# Substitutions in an antibody Fv modelled against a Limosilactobacillus YkuJ family protein

The starting design is an antibody Fv whose heavy chain (HC) and light chain (LC) sit across helices and strands of the target, a YkuJ family protein from Limosilactobacillus. All structures and binding effects here are computed, not measured, and could be mistaken.

Target sequence: MQLLFNKNKGDEPVASSSLEKIINRLQAMTLDQTADRQKRTFEQFGIPLCEVTYIRSTREFIFLRYRPRERFHFDELDLAAIEVFNCLYDFRHTF

Starting design: VH: EVQLVESGGGVVQPGRSLRLSCAASGFTFSDYAMHWVRQAPGKGPEWVAVIFNPGNLTHSADSVKGRFTISRDNSFNTLYLQMNSLGPEDTAVYYCARNGGFGVPKIHWSYFDFWGQGTLVTVSS VL: QSVLTQPPSVSGAPGQRVTISCTGSSSNIGAGKPVHWYQQLPGRAPKLLIFDNNKRPSGVPDRFSGSKSGTSASLAITGLQTEDEAYYYCQSFDTSRYSTVFGGGTKVTVL

This is the structural model for those sequences.
């Protein structure tokens, strides 16, 4: 089910939990030494929306949004996480 | 009412460091991405950096990357800017700015709905 | 210099209409990124005037309006008043710089 950013009385925001999951998944990519290139697809309702490729040899993240098509090359995990989060948020608020 | 109050500006020699603070009140600080924006005398604004609350994710302008670090302390409703290796090109009024829109880090759509009064940083040549 | 290009100045008599252009490129306004506008009175911080191309925050009079077309945006001020004398800045996002970008500013003078 889609997550919306809400104020929780005395509690952690829902947006913080969703972004933390994205960060954790991207961090796991950087720790996986089984191949030079690691790719993860991110989706909502089973629909793939974007992907991130990590290249261990160059420490580069390649973000690709499918619709509309946008590609960014980052040297920081934070920027990849921001783009993934924005991509999933846009889809939740389109429907 | 929303208030943002910057402090820590002053006159420094080239190569030195300064740390700016921004005290926030009148809103739930932890729900908002926060920015630093600077304005050199007689010039338009220049975006410096953003920090998002979830995960303390950050991004900085190329002109300050590697020299400036944005951070926040949600327990004290305070935004910071650590400025290292200052040069004359860093002379500006530095503003703390709140990211507009409800709680989501939409960096492509960022706008600044509230600004502080600014703190002047002068790097003497 | 500035990524977004604005005329350095515009002027008008009280009661008249002035427009301020903001010209970008295919990597910002032309990539569909929104345009925001700020008013800056002398000695003051900028204040949000228009966001998301054409939306006014609470407290901004409806004589301020924004529009966007192609790679450019425009701010219109109708019924020009003496207190409108200020600097005006446009702002958007640039995908090639992966950064928020501003115009160099336009001084509005009321004659």
């Amino acid at each position: 089910m889609q997550l919306l950013f809400n104020k929780n009385k005395g509690d952690e925001p829902v947006a913080s939990s969703s972004l933390e999951k994205i960060i954790n998944r991207l961090q796991a990519m950087t720790l996986d030494q089984t191949a030079d290139r690691q790719k993860r697809t991110f989706e909502q309702f089973g629909i793939p929306l974007c992907e991130v490729t990590y290249i261990r040899s160059t420490r580069e993240f390649i973000f690709l949004r499918y619709r509309p098509r946008e590609r960014f090359h980052f040297d920081e995990l934070d920027l990849a996480a921001i783009e993934v989060f924005n991509c999933l948020y846009d889809f939740r608020h389109t429907f | 009412e929303v208030q943002l109050v910057e402090s820590g500006g002053g006159v420094v020699q080239p190569g030195r460091s300064l740390r700016l603070s921004c005290a926030a009140s009148g809103f739930t600080f932890s729900d908002y991405a926060m920015h630093w924006v600077r304005q050199a005398p007689g010039k338009g604004p220049e975006w410096v950096a953003v920090i998002f609350n979830p995960g303390n994710l950050t991004h900085s302008a190329d002109s300050v990357k590697g020299r400036f670090t944005i951070s926040r302390d949600n327990s004290f409703n305070t935004l910071y800017l650590q400025m290292n290796s200052l040069g004359p090109e860093d002379t500006a009024v530095y503003y703390c700015a709140r990211n507009g829109g409800f709680g989501v880090p939409k960096i492509h759509w960022s706008y600044f709905d509230f600004w502080g009064q600014g703190t002047l940083v002068t790097v003497s040549s | 210099q500035s990524v977004l290009t604005q005329p350095p100045s515009v002027s008008g008599a009280p009661g008249q209409r002035v427009t301020i252009s903001c010209t970008g490129s295919s990597s910002n306004i032309g990539a569909g990124k929104p345009v925001h506008w700020y008013q800056q009175l002398p000695g003051r911080a900028p204040k949000l005037l228009i966001f998301d191309n054409n939306k006014r925050p609470s407290g901004v009079p409806d004589r301020f309006s924004g529009s966007k077309s192609g790679t450019s945006a425009s701010l219109a001020i109708t019924g020009l008043q003496t207190e409108d004398e200020a600097y005006y800045y446009c702002q958007s996002f640039d995908t090639s710089r992966y950064s928020t970008v501003f115009g160099g500013g336009t001084k509005v003078t009321v004659l």

Numbering is sequential along each chain; residues without an HC or LC label belong to the target.

In CDR-H2, HC Phe52, Pro54, Leu57 and His59 cover a helical surface formed by Ser16, Leu19, Asp78, Leu79 and Ile82. CDR-H3 lies along Phe85, Asn86 and Tyr89, and its HC His108 reaches Phe72 and Glu83. LC Thr95 and LC Tyr98 also meet the strand residue Phe72, while LC Lys33 and HC Lys65 form salt bridges with Glu70 and Asp75, respectively.

Each design is compared with the parent sequence, the best found up to that point, and replaces it only if predicted to be better.

## HC P54S+N56T

In CDR-H2, HC Pro54 rests against Ser16 and HC Asn56 grazes Asp78. With P54S+N56T engineered in, the target is predicted to find the binder an essentially unchanged partner.

HC Ser54 makes no lasting contact, and HC Thr56 remains marginal. The pose shifts, HC Val104 leaves Tyr89, and HC Ile107 gains a backbone hydrogen bond to Asn86. These changes may offset one another.

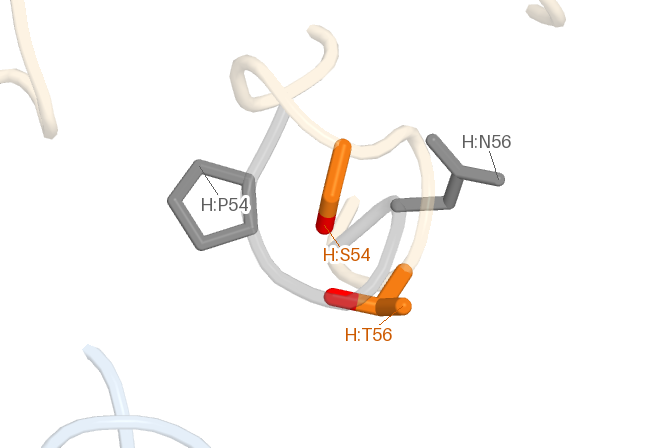
HC P54S+N56T, with the old binder laid onto the new pose and no target residue near enough to draw; close-ups show old side chains in gray, new ones in orange and target residues in blue. Each close-up shows one of several predicted models, with close polar atoms joined by dashes; the text counts only contacts that most of the models share.

## HC T28S+F52Q

HC Thr28 in CDR-H1 has no stable target contact, whereas HC Phe52 packs against Ile82. The prediction for T28S+F52Q is that binding goes down.

HC Ser28 is likewise uninvolved, HC Gln52 only brushes Ile82, and the pose shifts. A polar amide is a poor replacement for a ring against an aliphatic side chain, so F52Q is the likelier cause, although it is not tested alone.

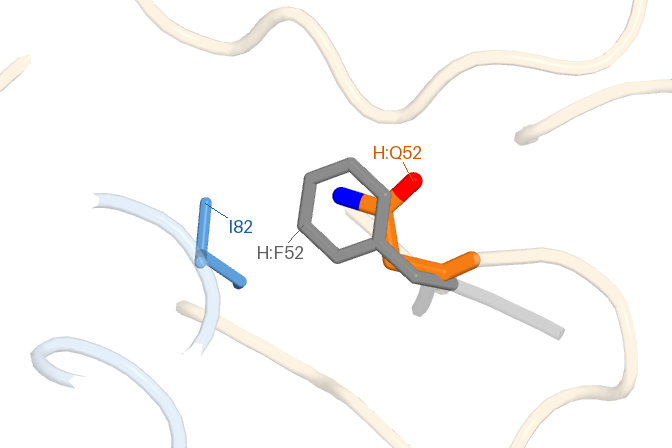
HC F52Q beside target Ile82.

## HC W109I

HC Trp109 in CDR-H3 makes only glancing contact with Asp90. The computed outcome of W109I is no real change in binding.

HC Ile109 does not engage the target, which suggests that the indole contributes little to this interface.

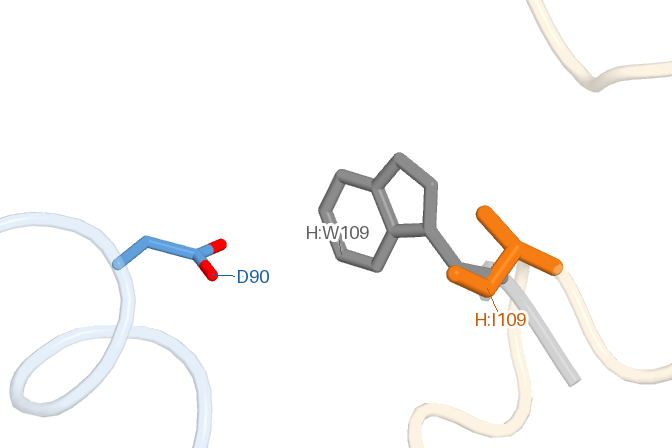
HC W109I and target Asp90.

## HC F102E

HC Phe102 in CDR-H3 holds no persistent contact with the target. Under F102E, the interaction is expected to be largely unaffected.

HC Glu102 forms none either. Exchanging an aromatic ring for a negative charge is probably tolerated because neither is buried against the target.

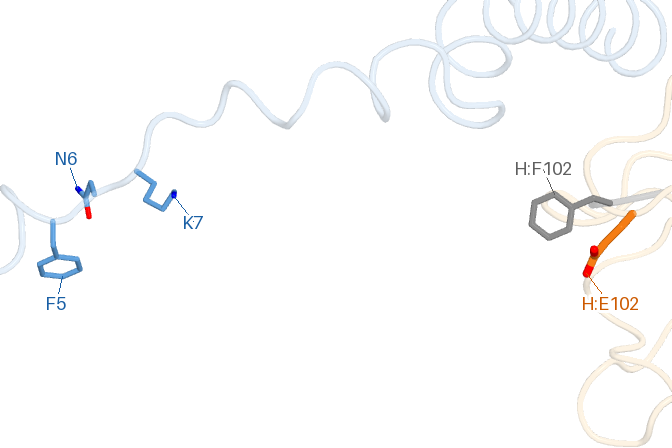
HC F102E with target Phe5, Asn6 and Lys7.

## HC H59Y+K106F

HC His59 lies against Leu79, and HC Lys106 in CDR-H3 against Tyr89. Compared with the parent sequence, H59Y+K106F is predicted to bind far more weakly.

The design cannot be placed reliably on the target, so its contacts are unknown. A longer ring at HC 59 might crowd Leu79, and phenylalanine at HC 106 removes a flexible, charged side chain near Asp90. Either could be responsible.

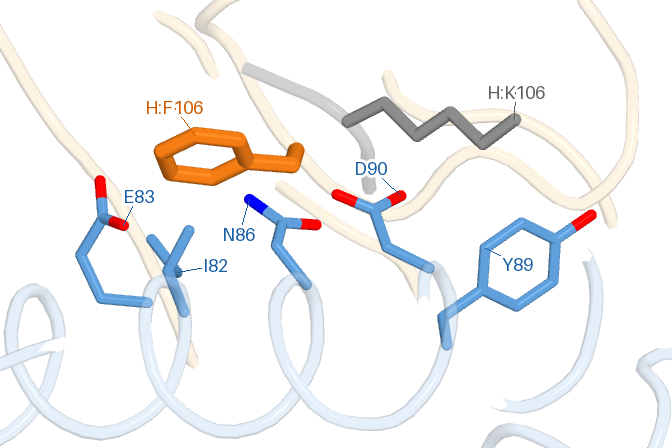
HC K106F laid onto the earlier design's pose, with target Ile82, Glu83, Asn86, Tyr89 and Asp90.

## HC L57N+T58W+G103W+V104L

HC Leu57 packs against Leu19, Asp78 and Ile82, while HC Thr58 skims Glu76 and Leu79. In CDR-H3, HC Gly103 has no regular contact and HC Val104 meets Phe85 and Tyr89. Adding L57N+T58W+G103W+V104L is expected to make binding much weaker.

No dependable pose emerges. Asparagine puts a polar group on a largely hydrophobic patch, and the tryptophans add considerable bulk, one in place of a glycine that may help the loop turn. The effects cannot be separated.

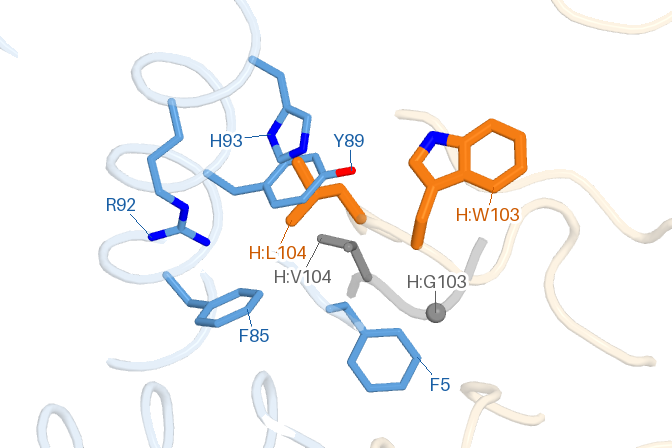
HC G103W+V104L laid onto the earlier design's pose, with target Phe5, Phe85, Tyr89, Arg92 and His93.

## HC D31T+F102L

HC Asp31 in CDR-H1 touches Lys7, and HC Phe102 is unengaged. If D31T+F102L is introduced, the target is predicted to bind about as well as before.

The pose shifts, and neither new residue keeps a hold on the target. The Lys7 contact therefore appears dispensable.

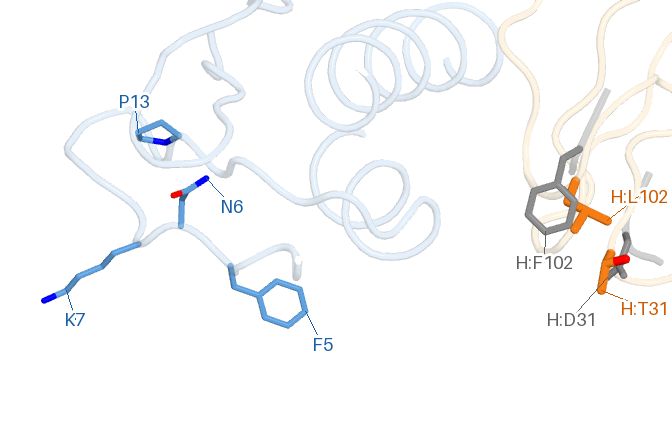
HC D31T+F102L with target Phe5, Asn6, Lys7 and Pro13.

## HC P105A

HC Pro105 in CDR-H3 packs against Phe85, and its backbone hydrogen-bonds to Asn86. For P105A, predicted binding is flat.

HC Ala105 retains only faint contact with Phe85 and Asn86. The proline's interactions seem to add little in this pose, and its rigid ring is apparently not essential to the loop.

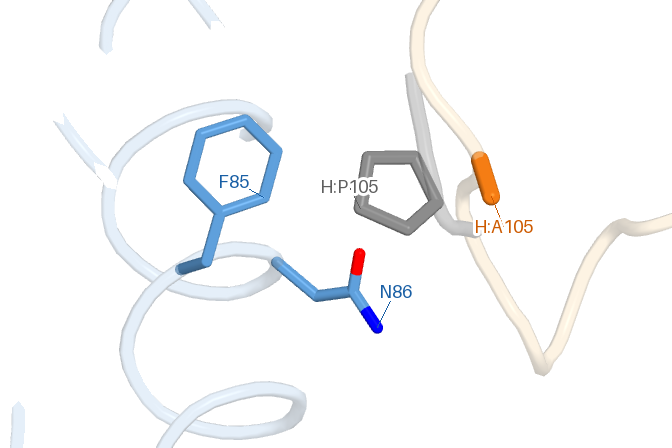
HC P105A with target Phe85 and Asn86.

## LC T95Y

LC Thr95 in CDR-L3 sits against Phe72. The modelled outcome of T95Y is a loss of binding.

LC Tyr95 keeps that contact and adds a hydrogen bond to Glu83, so the contacts alone do not explain the loss. One possibility is that the large ring crowds a carboxylate already served by HC His108 and LC Tyr98.

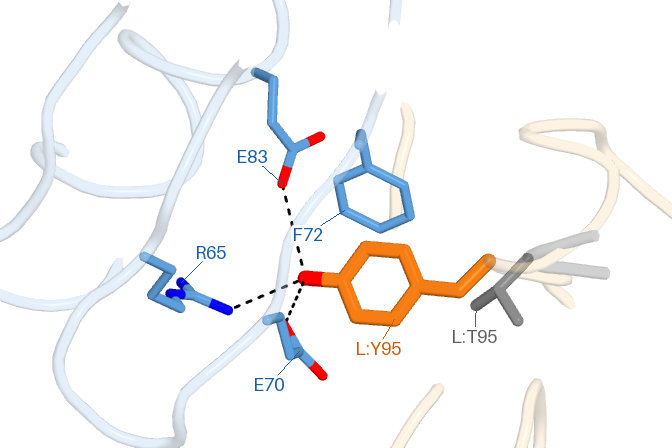
LC T95Y with target Arg65, Glu70, Phe72 and Glu83.

## HC G103R + LC Y98A

HC Gly103 makes no steady contact, while LC Tyr98 packs among Phe72, Phe74, Leu79 and Glu83 and hydrogen-bonds to the last. Under G103R+Y98A, the interaction is predicted to be strongly disfavoured.

The pose becomes uncertain. Alanine can supply neither the aromatic packing nor the hydroxyl of tyrosine, a plausible explanation. However, both designs that replace HC Gly103 fare very poorly, so the glycine may matter too.

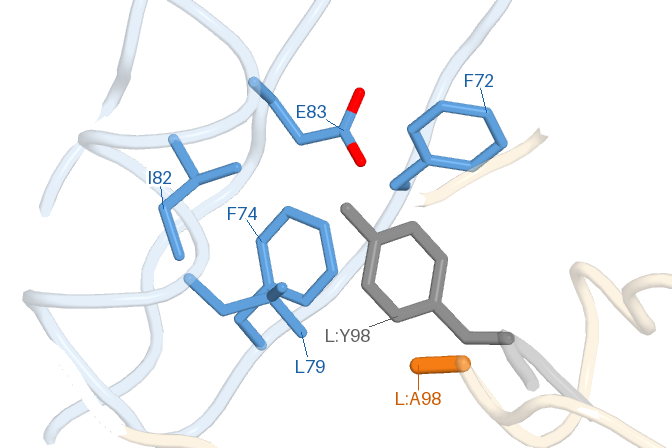
LC Y98A with target Phe72, Phe74, Leu79, Ile82 and Glu83.

## HC L57I

HC Leu57 lies against Leu19, Asp78 and Ile82. Relative to the parent sequence, L57I is predicted to bind more tightly, and it is carried forward.

HC Ile57 keeps Asp78 and Ile82 but no longer packs on Leu19, so added contact does not account for the gain. The β-branched side chain may fit the helix better or steady CDR-H2 while preserving hydrophobic character.

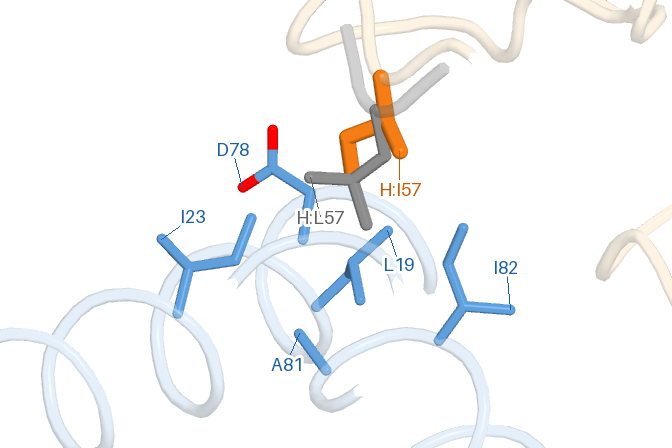
HC L57I with target Leu19, Ile23, Asp78, Ala81 and Ile82.

## HC G55L+I107F

HC Gly55 in CDR-H2 has no stable contact, and HC Ile107 in CDR-H3 lightly touches Glu83 and Asn86. Adding G55L+I107F is expected to make binding tighter, and this design becomes the parent sequence.

The Fv adopts a different pose. HC Leu55 packs on Leu19, while HC Phe107 covers Leu19, Ile82 and Phe85 and makes a backbone hydrogen bond to Asn86. Burying this hydrophobic patch probably helps, though neither substitution is tested alone.

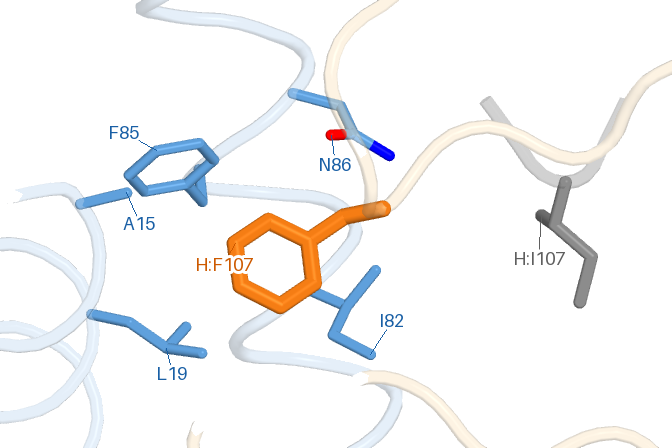
HC I107F, with the old binder laid onto the new pose, and target Ala15, Leu19, Ile82, Phe85 and Asn86.

## HC F102L

In the new parent sequence, HC Phe102 still lacks a lasting target contact. With F102L engineered in, the binder is predicted to be an equally good partner.

HC Leu102 also stays clear of the target, consistent with the earlier tolerance at this position.

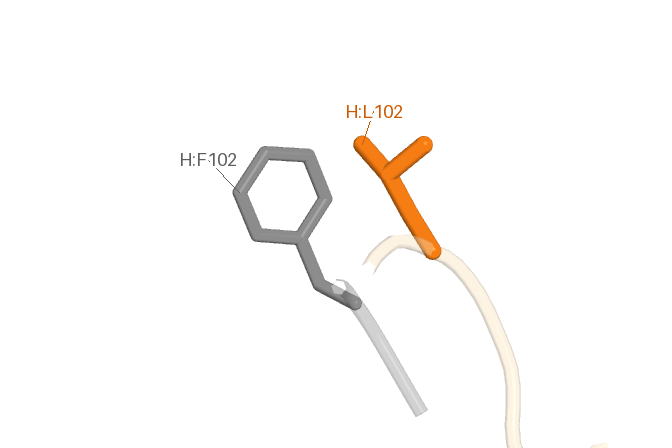
HC F102L, with no target residue near enough to draw.

## HC F107L

HC Phe107 packs on Leu19, Ile82 and Phe85, with its backbone bonded to Asn86. The prediction for F107L is that binding stays level, and the parent sequence is retained.

The pose changes, and HC Leu107 has no consistent target contact. Losing so much packing at no evident cost is not explained by the contacts. The Fv may have an alternative, comparable way to sit, which cautions against crediting the previous gain to HC Phe107 alone.

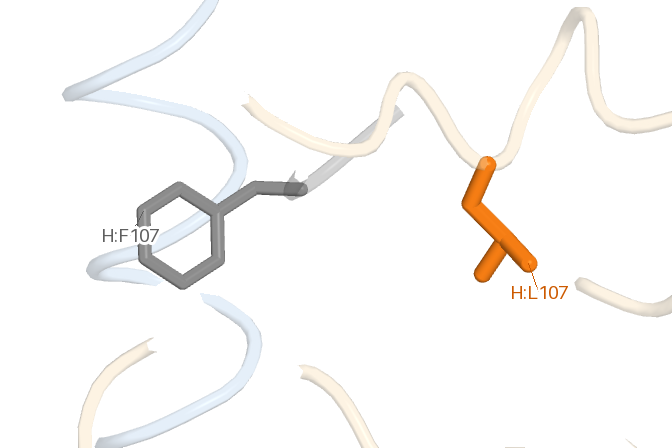
HC F107L, with the old binder laid onto the new pose and no target residue near enough to draw.

## HC F102L+V104G+P105Y+W109Q

In the parent sequence's pose, HC Pro105 rests on Tyr89, while HC Phe102, Val104 and Trp109 are unengaged. The computed outcome of F102L+V104G+P105Y+W109Q is a gain in binding, and all four substitutions are kept.

The pose shifts, and HC Tyr105 takes over the packing on Leu19, Ile82 and Phe85 from HC Phe107, with a backbone hydrogen bond to Asn86. HC Lys106 gains a salt bridge to Asp90, and HC His108 recovers its Phe72 packing and Glu83 hydrogen bond. The other new residues make no steady contact.

An aromatic ring at HC 105 may let the loop fill the hydrophobic patch and reach its polar partners at once, perhaps helped by the flexibility of HC Gly104. F102L alone had no predicted effect, but the remaining substitutions are not isolated.

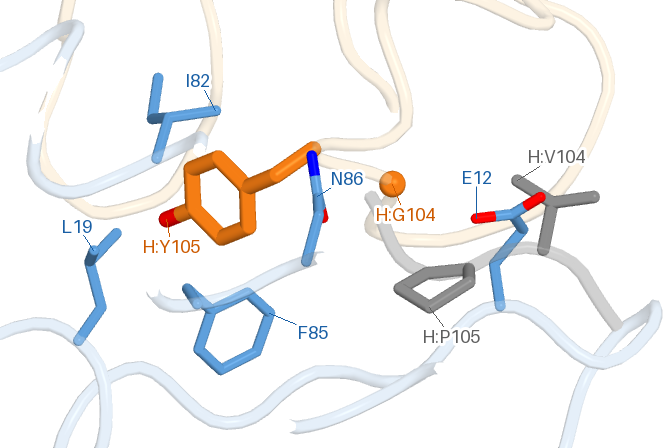
HC V104G+P105Y, with the old binder laid onto the new pose, and target Glu12, Leu19, Ile82, Phe85 and Asn86.

## HC I57W+H59I

HC Ile57 packs against Asp78 and Ile82, and HC His59 against Leu79. Under I57W+H59I, the interaction is predicted to be heavily disfavoured, so the parent sequence stands.

HC Trp57 reaches Leu19, Ile23, Asp78, Ala81 and Ile82 and hydrogen-bonds to Asp78, while HC Ile59 stays on Leu79. However, the pose shifts, breaking the contacts of HC Leu55 with Glu20, HC Lys106 with Asp90, and LC Tyr98 with Leu79. The indole may wedge the Fv out of position, although loss of the histidine could also contribute.

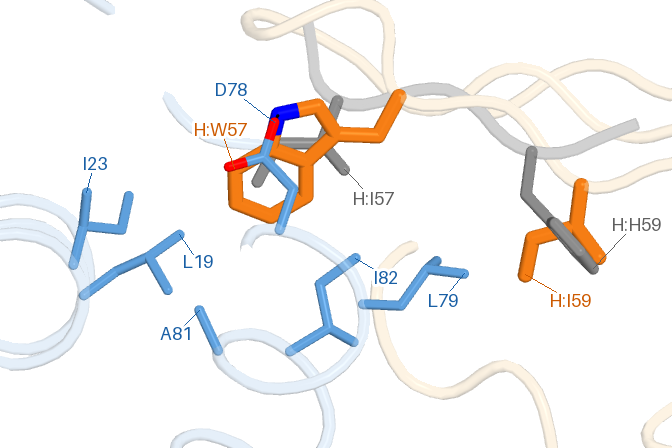
HC I57W+H59I with target Leu19, Ile23, Asp78, Leu79, Ala81 and Ile82.

## The best design

The best design carries HC G55L+L57I+F102L+V104G+P105Y+I107F+W109Q and an unchanged LC. It is predicted to bind far better than the starting design, with a confidently modelled interface.

Final design: VH: EVQLVESGGGVVQPGRSLRLSCAASGFTFSDYAMHWVRQAPGKGPEWVAVIFNPLNITHSADSVKGRFTISRDNSFNTLYLQMNSLGPEDTAVYYCARNGGLGGYKFHQSYFDFWGQGTLVTVSS VL: QSVLTQPPSVSGAPGQRVTISCTGSSSNIGAGKPVHWYQQLPGRAPKLLIFDNNKRPSGVPDRFSGSKSGTSASLAITGLQTEDEAYYYCQSFDTSRYSTVFGGGTKVTVL

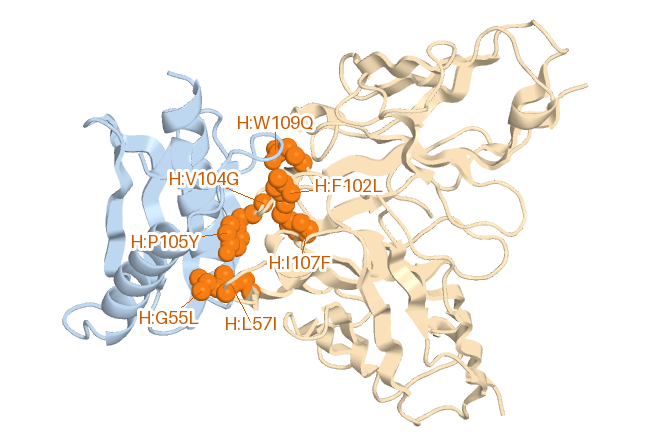
The whole final complex, with the target in pale blue, the binder in pale orange and side chains that differ from the start as orange spheres.

## What the target wants from a binder

The predictions favor hydrophobic coverage of the helical patch at Leu19, Ile82 and Phe85. An aromatic residue in CDR-H3, here HC Tyr105, covers it while its backbone bonds to Asn86. CDR-H2 completes the packing with aromatic HC Phe52 and medium-sized aliphatic HC Leu55 and Ile57.

Beside this patch, the favored design places LC Tyr98 and HC His108 against Phe72, both hydrogen-bonding to Glu83, with HC His59 on Leu79 and a small threonine at LC 95. Lysines at HC 106 and LC 33 pair with Asp90 and Glu70. HC 102 and HC 109 appear tolerant of change.

The predictions argue against tyrosine at LC 95. With less certainty, because the substitutions come in combinations, they also argue against polar residues at HC 52 or 57, tryptophan at HC 57, large residues at HC 103, and replacing HC His59, HC Lys106 or LC Tyr98. Extra contacts at one position do not ensure better predicted binding, particularly when they come at the expense of the rest of the interface.